A tryptophan on a proline-rich loop sits at the heart of this site on the target, a CdiI immunity protein domain-containing protein from Pseudomonas. Nearby helices add acidic residues and arginines. The binder is a 117-residue nanobody, and both chains are numbered sequentially, without an antibody numbering scheme. All structures and outcomes here are computed predictions, not measurements.

Target: MLPTPADIDALIGFLPQLYPNGVPIEAYTFKEPHPWPIYAKVVDDFYEQARKDCWLDIDYRPTADRLVSEPGAIEQASLAQLQSLVTYYVRGERFCDGHWGTMIAKGYVQRLLTRLAQLREAM

Starting binder: QLQLVESGGGLVQAGGSMRLSCAASGSISDYLMGWHRQAPGKQRELVAAIKNGKVLYDDSVKGRFTISRDNTKNTVYLQMNSLKVEDTAVYYCARSDTTWPSEPAYWGQGTQVTVSS

A model of the two together, with the target as the first chain:
């Protein structure tokens, strides 16, 4: 149903790797002849973790759309709402090459992982 | 424990066509999928890869082979036209956990394609 504490720990452990000293890493490059961006290894590893079944919410769209559009909403999100948001971040790549990197570069992944860490502490 | 099972191989004359299928036991929607081949005495090599509708082909098969997928069936296809004797190989379906098609995490058991002159 929801991610376990171990599932949360596995994901939040990426926070310092993706945001060393709070600054996003360079998430991807373009390398011929590939028609898609080549992500840094740590970005690939993060999204492999994020696309495990424990983070899947097939009805994610209404919740995720609100969380990304409403200022401050991510910082107040429940675990279930963050599960929806993780699904949104993962599946965005289906529609826009580079989406995974954009979510890192714009700090959306940072906000997600920071909120997850707060919830984990309260467990 | 993703399982990939190839089918559709066999014997075909040069100039002929063949379609390979790869059935996955789990979702492939969020993954880079590819076909590799290994000819006798050679290293396994990438033939084609697909991510979100964008495709990459080895130069030796461009214009002759087409990779495609059906995410609702968790299946990847390789349509091979204008086959040549040098296309003879065991063909493997693969799923990459990265954006690098040459570094798959999961492999099928392979299906033999033999092109006779």
């Amino acid at each position: 149903m929801l991610p376990t504490p171990a599932d949360i720990d596995a994901l939040i452990g990426f926070l310092p790797q993706l945001y060393p000293n709070g600054v996003p890493i360079e998430a991807y490059t373009f390398k011929e002849p590939h028609p898609w961006p080549i992500y840094a290894k740590v970005v690939d590893d993060f999204y492999e973790q994020a696309r495990k079944d424990c983070w899947l919410d097939i009805d994610y769209r209404p919740t995720a759309d609100r969380l990304v559009s409403e200022p401050g909403a991510i910082e107040q999100a429940s675990l279930a709402q963050l599960q929806s948001l993780v699904t949104y971040y993962v599946r965005g790549e289906r529609f826009c090459d580079g989406h995974w990197g954009t979510m890192i570069a714009k700090g959306y992944v940072q906000r997600l992982l920071t909120r997850l860490a707060q919830l984990r502490e309260a467990m | 424990q993703l399982q990939l099972v190839e089918s559709g191989g066999g014997l075909v004359q040069a100039g002929g066509s063949m379609r390979l299928s790869c059935a996955a036991s789990g979702s492939i929607s969020d993954y880079l999928m590819g076909w590799h081949r290994q000819a006798p005495g050679k290293q396994r090599e990438l033939v084609a890869a697909i991510k979100n509708g964008k495709v990459l082909y080895d130069d030796s098969v461009k214009g002759r082979f087409t990779i495609s997928r059906d995410n609702t069936k968790n299946t990847v296809y390789l349509q091979m036209n204008s086959l040549k004797v040098e296309d003879t190989a065991v063909y493997y379906c693969a799923r990459s956990d990265t954006t690098w098609p040459s570094e798959p995490a999961y492999w099928g058991q392979g299906t033999q394609v033999t092109v006779s002159s």

Each mutant is made from the baseline, the best design so far, and compared with it. All substitutions are in the binder.

The first mutant combines D30Q and T99V. D30 in CDR1 forms a salt bridge with target R94, while T99 in CDR3 lies against target I38 and Y39 and hydrogen-bonds to that loop's backbone. Predicted engagement with the target fades. The mutant cannot be placed reliably, but losing the charge, the hydroxyl or both may be responsible.

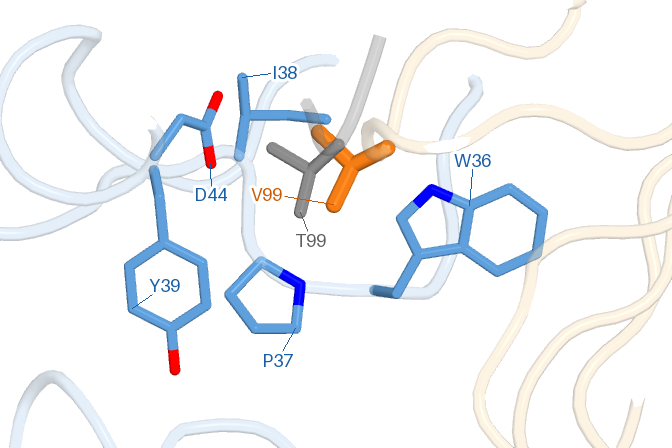
T99V beside target W36, P37, I38, Y39 and D44, with the old side chain gray, the new one orange and target residues blue. Throughout, dashed lines are the polar contacts of just the one model drawn; the text counts only contacts that most of the models share.

D97N and T98S change CDR3, where binder D97 rests against target E48 and T98 against target D44. Binding is expected to increase, and both substitutions enter the baseline. N97 keeps the E48 contact and a backbone hydrogen bond to target R51, and S98 still meets D44. Removing repulsion between two acids is a plausible reason, though neither substitution is tested alone.

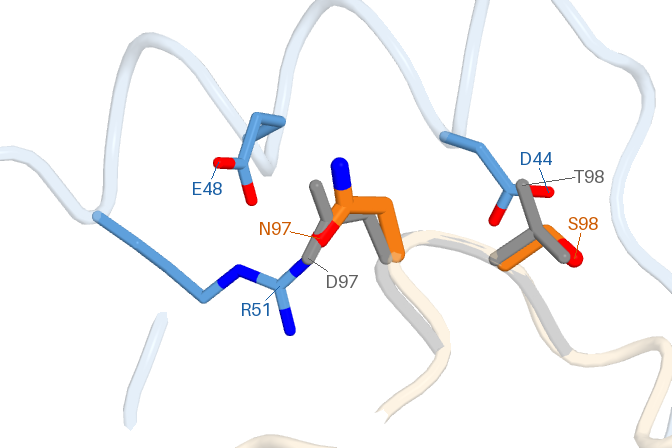
D97N and T98S with target D44, E48 and R51.

A49F enlarges a small CDR2 residue that touches target W36. Predicted affinity falls. No dependable pose emerges, but a phenyl ring may not fit where a methyl group meets the tryptophan.

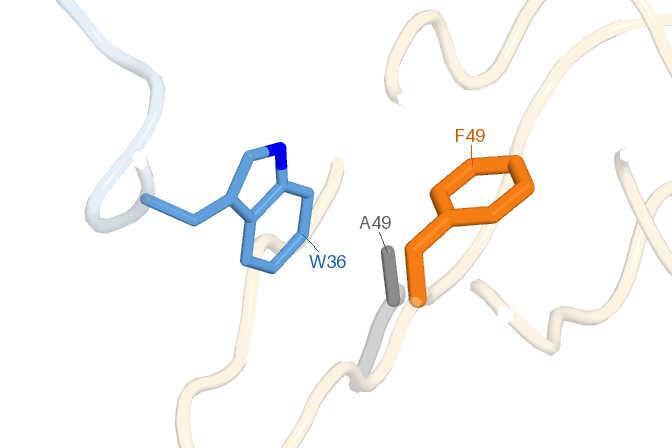
A49F next to target W36.

L32I alters a CDR1 residue lying against target W36, and I50P a CDR2 residue that only grazes it. The mutant is modelled as a much weaker binder, with no clear placement. Proline could disrupt the CDR2 backbone, although the altered branching at position 32 may also matter.

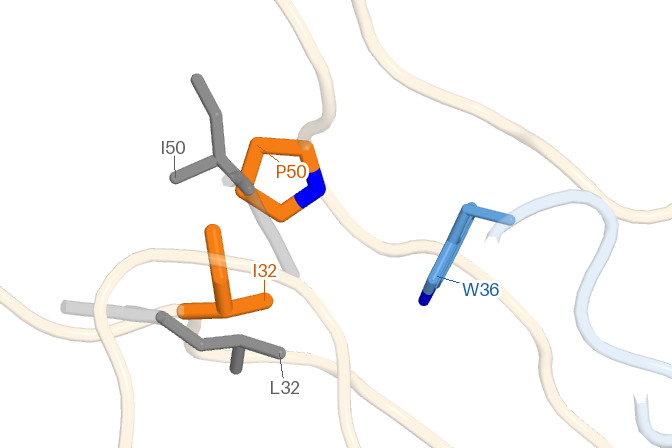
L32I and I50P around target W36.

N52E replaces a CDR2 asparagine that leans on target R94 and hydrogen-bonds to target D97 and the backbone of target E93. Computed engagement wanes sharply. The pose is uncertain, but glutamate cannot donate hydrogen bonds as the amide does, and the neighbouring acids probably repel it.

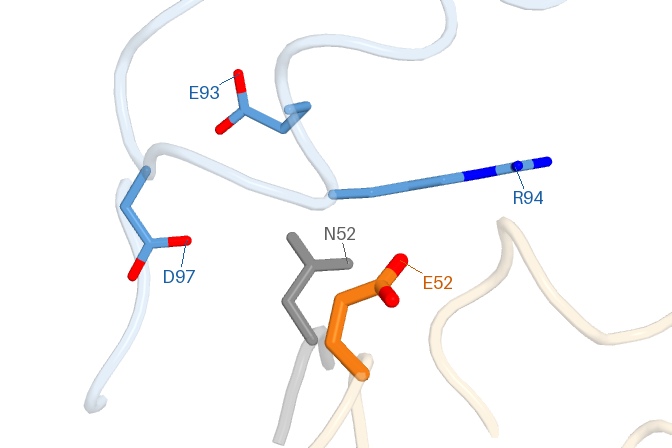
N52E with target E93, R94 and D97.

S29I changes a CDR1 serine that scarcely reaches target R94. Binding is tentatively predicted to improve, and I29 joins the baseline. The isoleucine settles against R94, while binder P101 loses its contact with target W36. The gain likely comes from covering the hydrocarbon stretch of the arginine side chain.

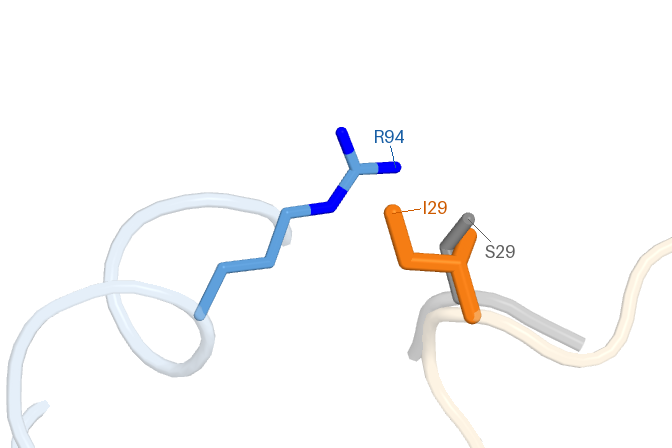
S29I beside target R94.

K54L comes paired with S102Y. K54 in CDR2 lies across target P35 and W36 and forms a salt bridge with target D97, whereas S102 in CDR3 has no consistent partner. Modelled engagement intensifies, and both are carried forward. L54 keeps the P35 and W36 contacts without the salt bridge, Y102 rests on target H34 and hydrogen-bonds to it, and binder T99 loses touch with target I38. Leucine plausibly suits the nonpolar rings and tyrosine extends the interface, but their contributions cannot be separated.

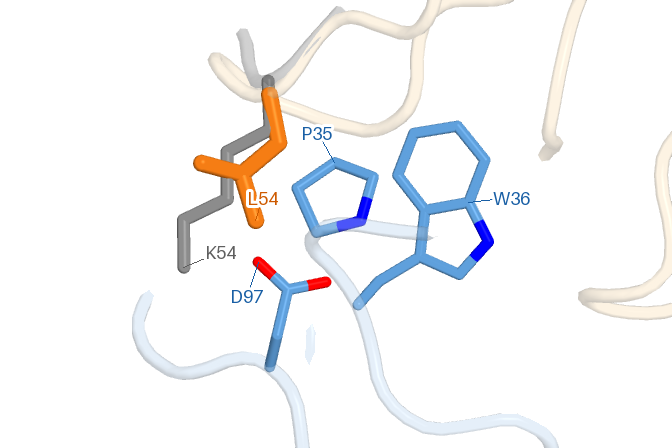
K54L with target P35, W36 and D97.

L54S and Y102M replace the leucine on target P35 and W36 and the tyrosine on target H34. Binding is expected to drop far below the baseline. S54 retains both contacts and hydrogen-bonds to target D97, and binder L56 now reaches H34, but M102 finds no lasting partner. These gains apparently cannot offset losing the tyrosine, the leucine's bulk or both.

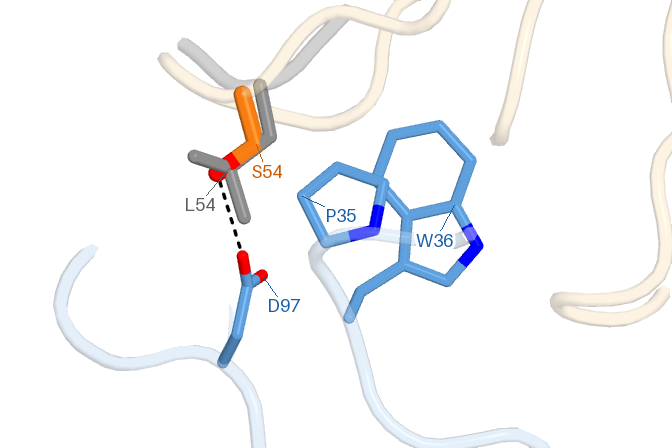
L54S with target P35, W36 and D97.

N52D and V55T both fall in CDR2, where N52 hydrogen-bonds to target E93 and D97, and V55 only brushes target P35 and W36. Predicted affinity falls steeply. D52 still touches target R94 but loses both hydrogen bonds and brings its negative charge close to D97. T55 stays peripheral, making the aspartate the likelier cause.

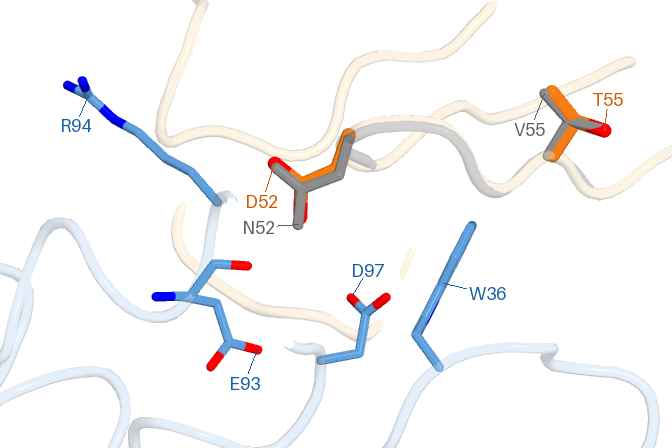
N52D and V55T with target W36, E93, R94 and D97.

A49G removes the methyl group touching target W36, and Y102Q removes the ring on target H34. This mutant is predicted to be the weaker binder. G49 hardly reaches W36, Q102 makes no stable contact, and binder T99 loses a hydrogen bond to the backbone of target P37, although binder L56 picks up H34. Lost packing at either position could explain the result.

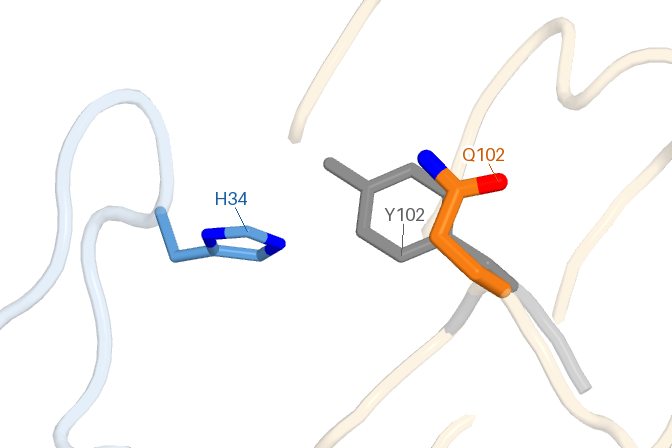
Y102Q beside target H34.

L56R puts a charge in place of a CDR2 leucine that sits on target P33 and W36. Computed engagement wanes greatly. The arginine touches target P33, H34, P35 and W36, so the contacts alone do not explain the decline. One possibility is the cost of drawing a charged group out of water with no acid to pair with.

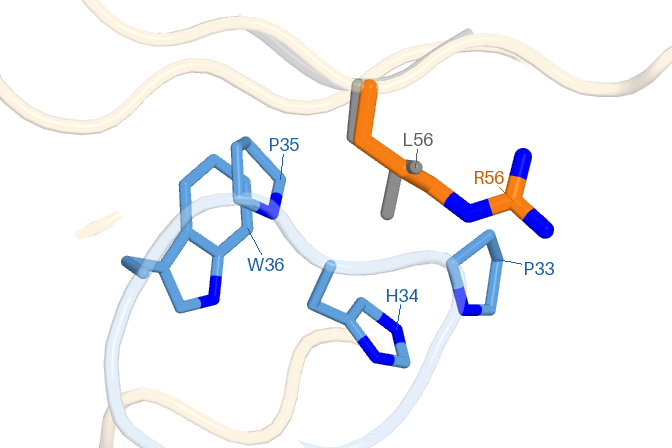
L56R along target P33, H34, P35 and W36.

I29S and Y102N shorten the side chains resting on target R94 and H34, respectively. Binding is tentatively predicted to be much reduced. S29 only skims R94, N102 has no steady partner, and binder T99 trades its hydrogen bond to target P37 for contact with target I38. The earlier S29I result suggests that position 29 accounts for some of the loss.

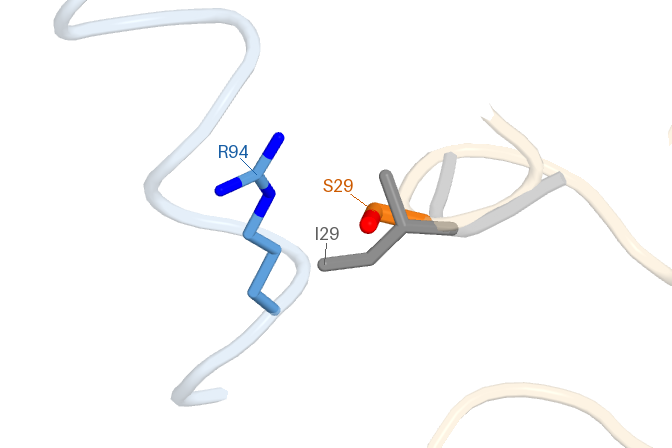
I29S beside target R94.

N52Y and L54R replace the amide bonded to target E93 and D97 and the leucine on target P35 and W36. Modelled engagement fades. Y52 lies against target E93 and R94 without the hydrogen bonds. R54 gains a salt bridge to target D97 as binder K51 loses its own, and binder T99 adds a backbone hydrogen bond to target D44. Exchanging one salt bridge for another may do too little to compensate for the missing amide.

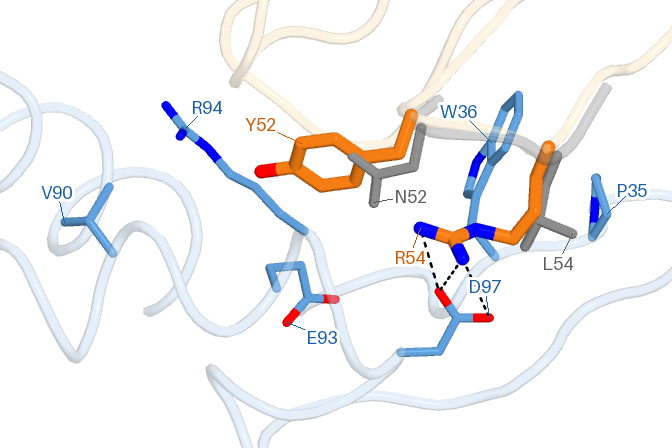
L54R and N52Y with target P35, W36, V90, E93, R94 and D97.

L32Y introduces an aromatic ring where leucine meets target W36. Binding is expected to decrease greatly relative to the baseline. There is no trustworthy pose to inspect, but, as with A49F, the space beside the tryptophan may be too tight for a ring.

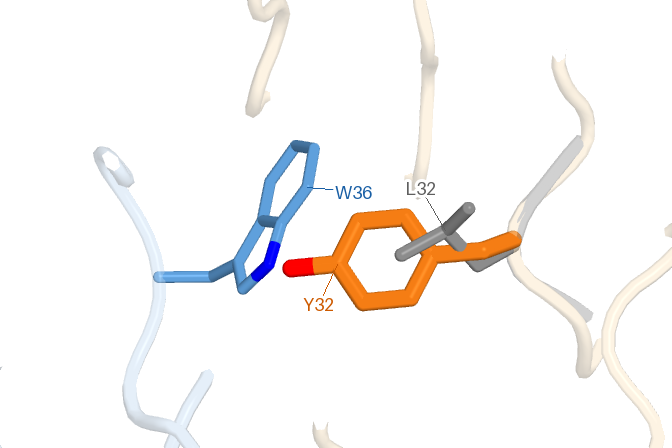
L32Y near target W36, with the mutant laid onto the earlier design's pose.

N52D, on its own, changes the amide that bonds to target E93 and D97 into an acid of nearly the same shape. Predicted affinity falls sharply. D52 loses the hydrogen bonds and the contact with target R94, and sits near the negative charge of target D97. This points to chemistry more than size, and shows that V55T is not needed for a large loss.

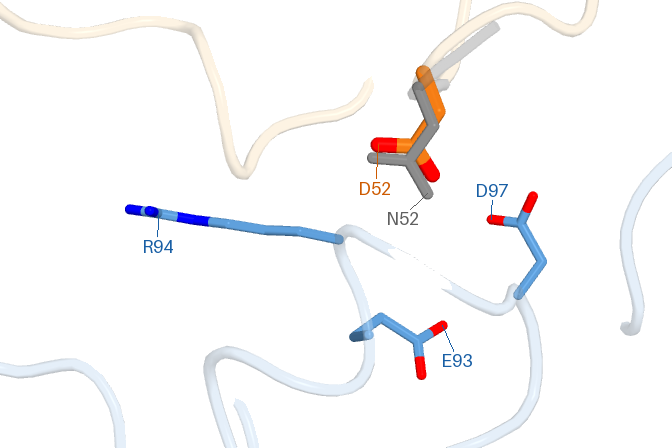
N52D with target E93, R94 and D97.

Y31Q accompanies N52D in another mutant. Y31 in CDR1 rests against target R51, while N52 links target E93 and D97. The mutant is modelled as a far weaker binder and has no reliable pose. Since N52D alone does similar damage, little can be inferred about Y31Q.

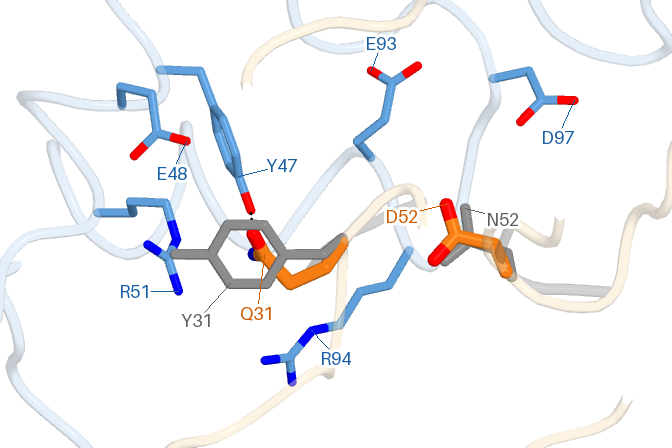
N52D and Y31Q with target Y47, E48, R51, E93, R94 and D97.

L54K and Y102D place charges where the binder contacts target P35, W36 and H34. Computed engagement wanes steeply. K54 restores the salt bridge to target D97 and binder T99 regains target I38, but D102 holds no contact. Position 102 may matter more than that salt bridge, though the substitutions are again entangled.

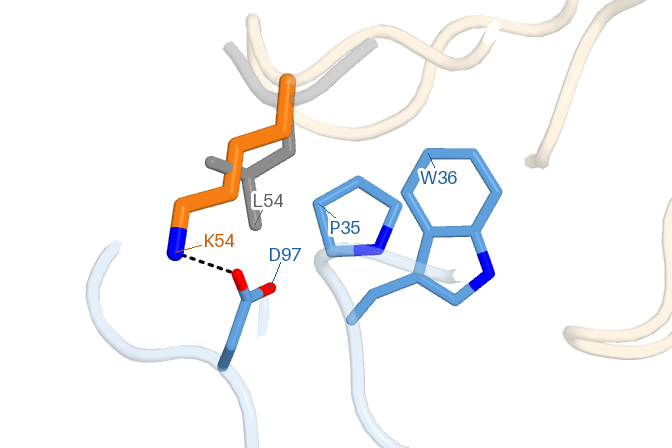
L54K with target P35, W36 and D97.

N52F and V55Y bring rings to the position bonded to target E93 and D97 and to one at the fringe of target P35 and W36. Binding is tentatively predicted to be greatly reduced. F52 lies against target E93 and R94 with no hydrogen bonds, and Y55 remains marginal. Packing seems a poor replacement for the amide, although an indirect effect of Y55 cannot be excluded.

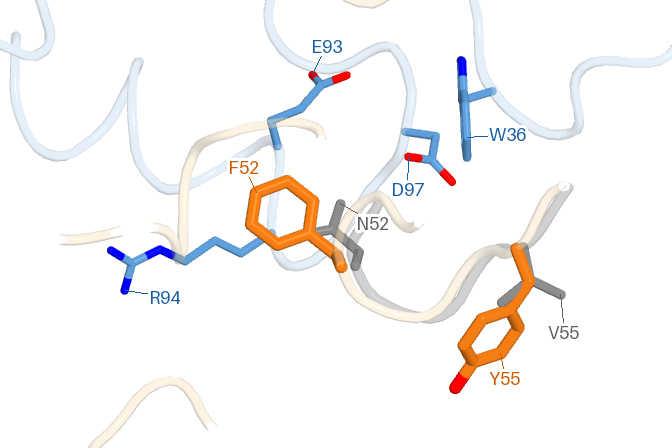
N52F and V55Y with target W36, E93, R94 and D97.

The best design of the series carries S29I, K54L, D97N, T98S and S102Y. It ranks far above the start in predicted binding, and its modelled interface is moderately confident.

Final binder: QLQLVESGGGLVQAGGSMRLSCAASGSIIDYLMGWHRQAPGKQRELVAAIKNGLVLYDDSVKGRFTISRDNTKNTVYLQMNSLKVEDTAVYYCARSNSTWPYEPAYWGQGTQVTVSS

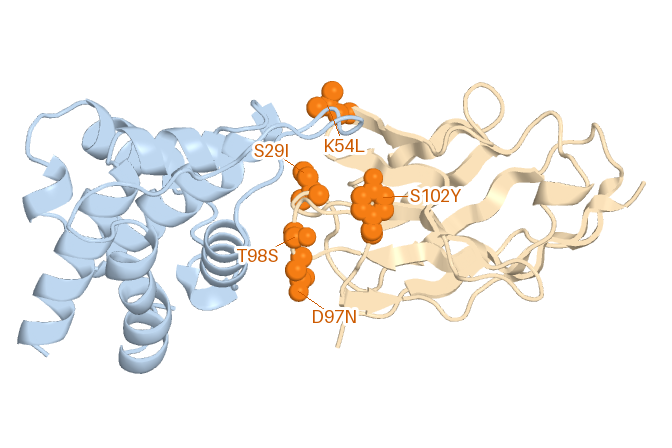
The whole final complex, with the target pale blue, the binder pale orange and side chains that differ from the start as orange spheres.

The predictions favor a close, mostly nonpolar fit around target W36, supplied by binder L32, A49, L54 and L56. Binder K51 also lies against that ring while pairing with target E93 and D97. Beside those acids, binder position 52 does best as asparagine, a small, neutral hydrogen-bond donor. Target R94 takes both a hydrophobic neighbour, binder I29, and an acidic partner, binder D30, while binder Y31 covers target R51.

In CDR3, the favored design has a neutral amide at position 97 facing target E48, T99 bonded to the target loop's backbone, and W100, P101 and Y102 gathered around target H34. Support for binder L54, N97, S98 and Y102 comes only from paired substitutions. On the binder, the predictions argue against aromatic rings at 32 or 49, acids at 52 and arginine at 56. Less directly, they also discourage rings at 52, proline at 50 and giving up the tyrosine at 102.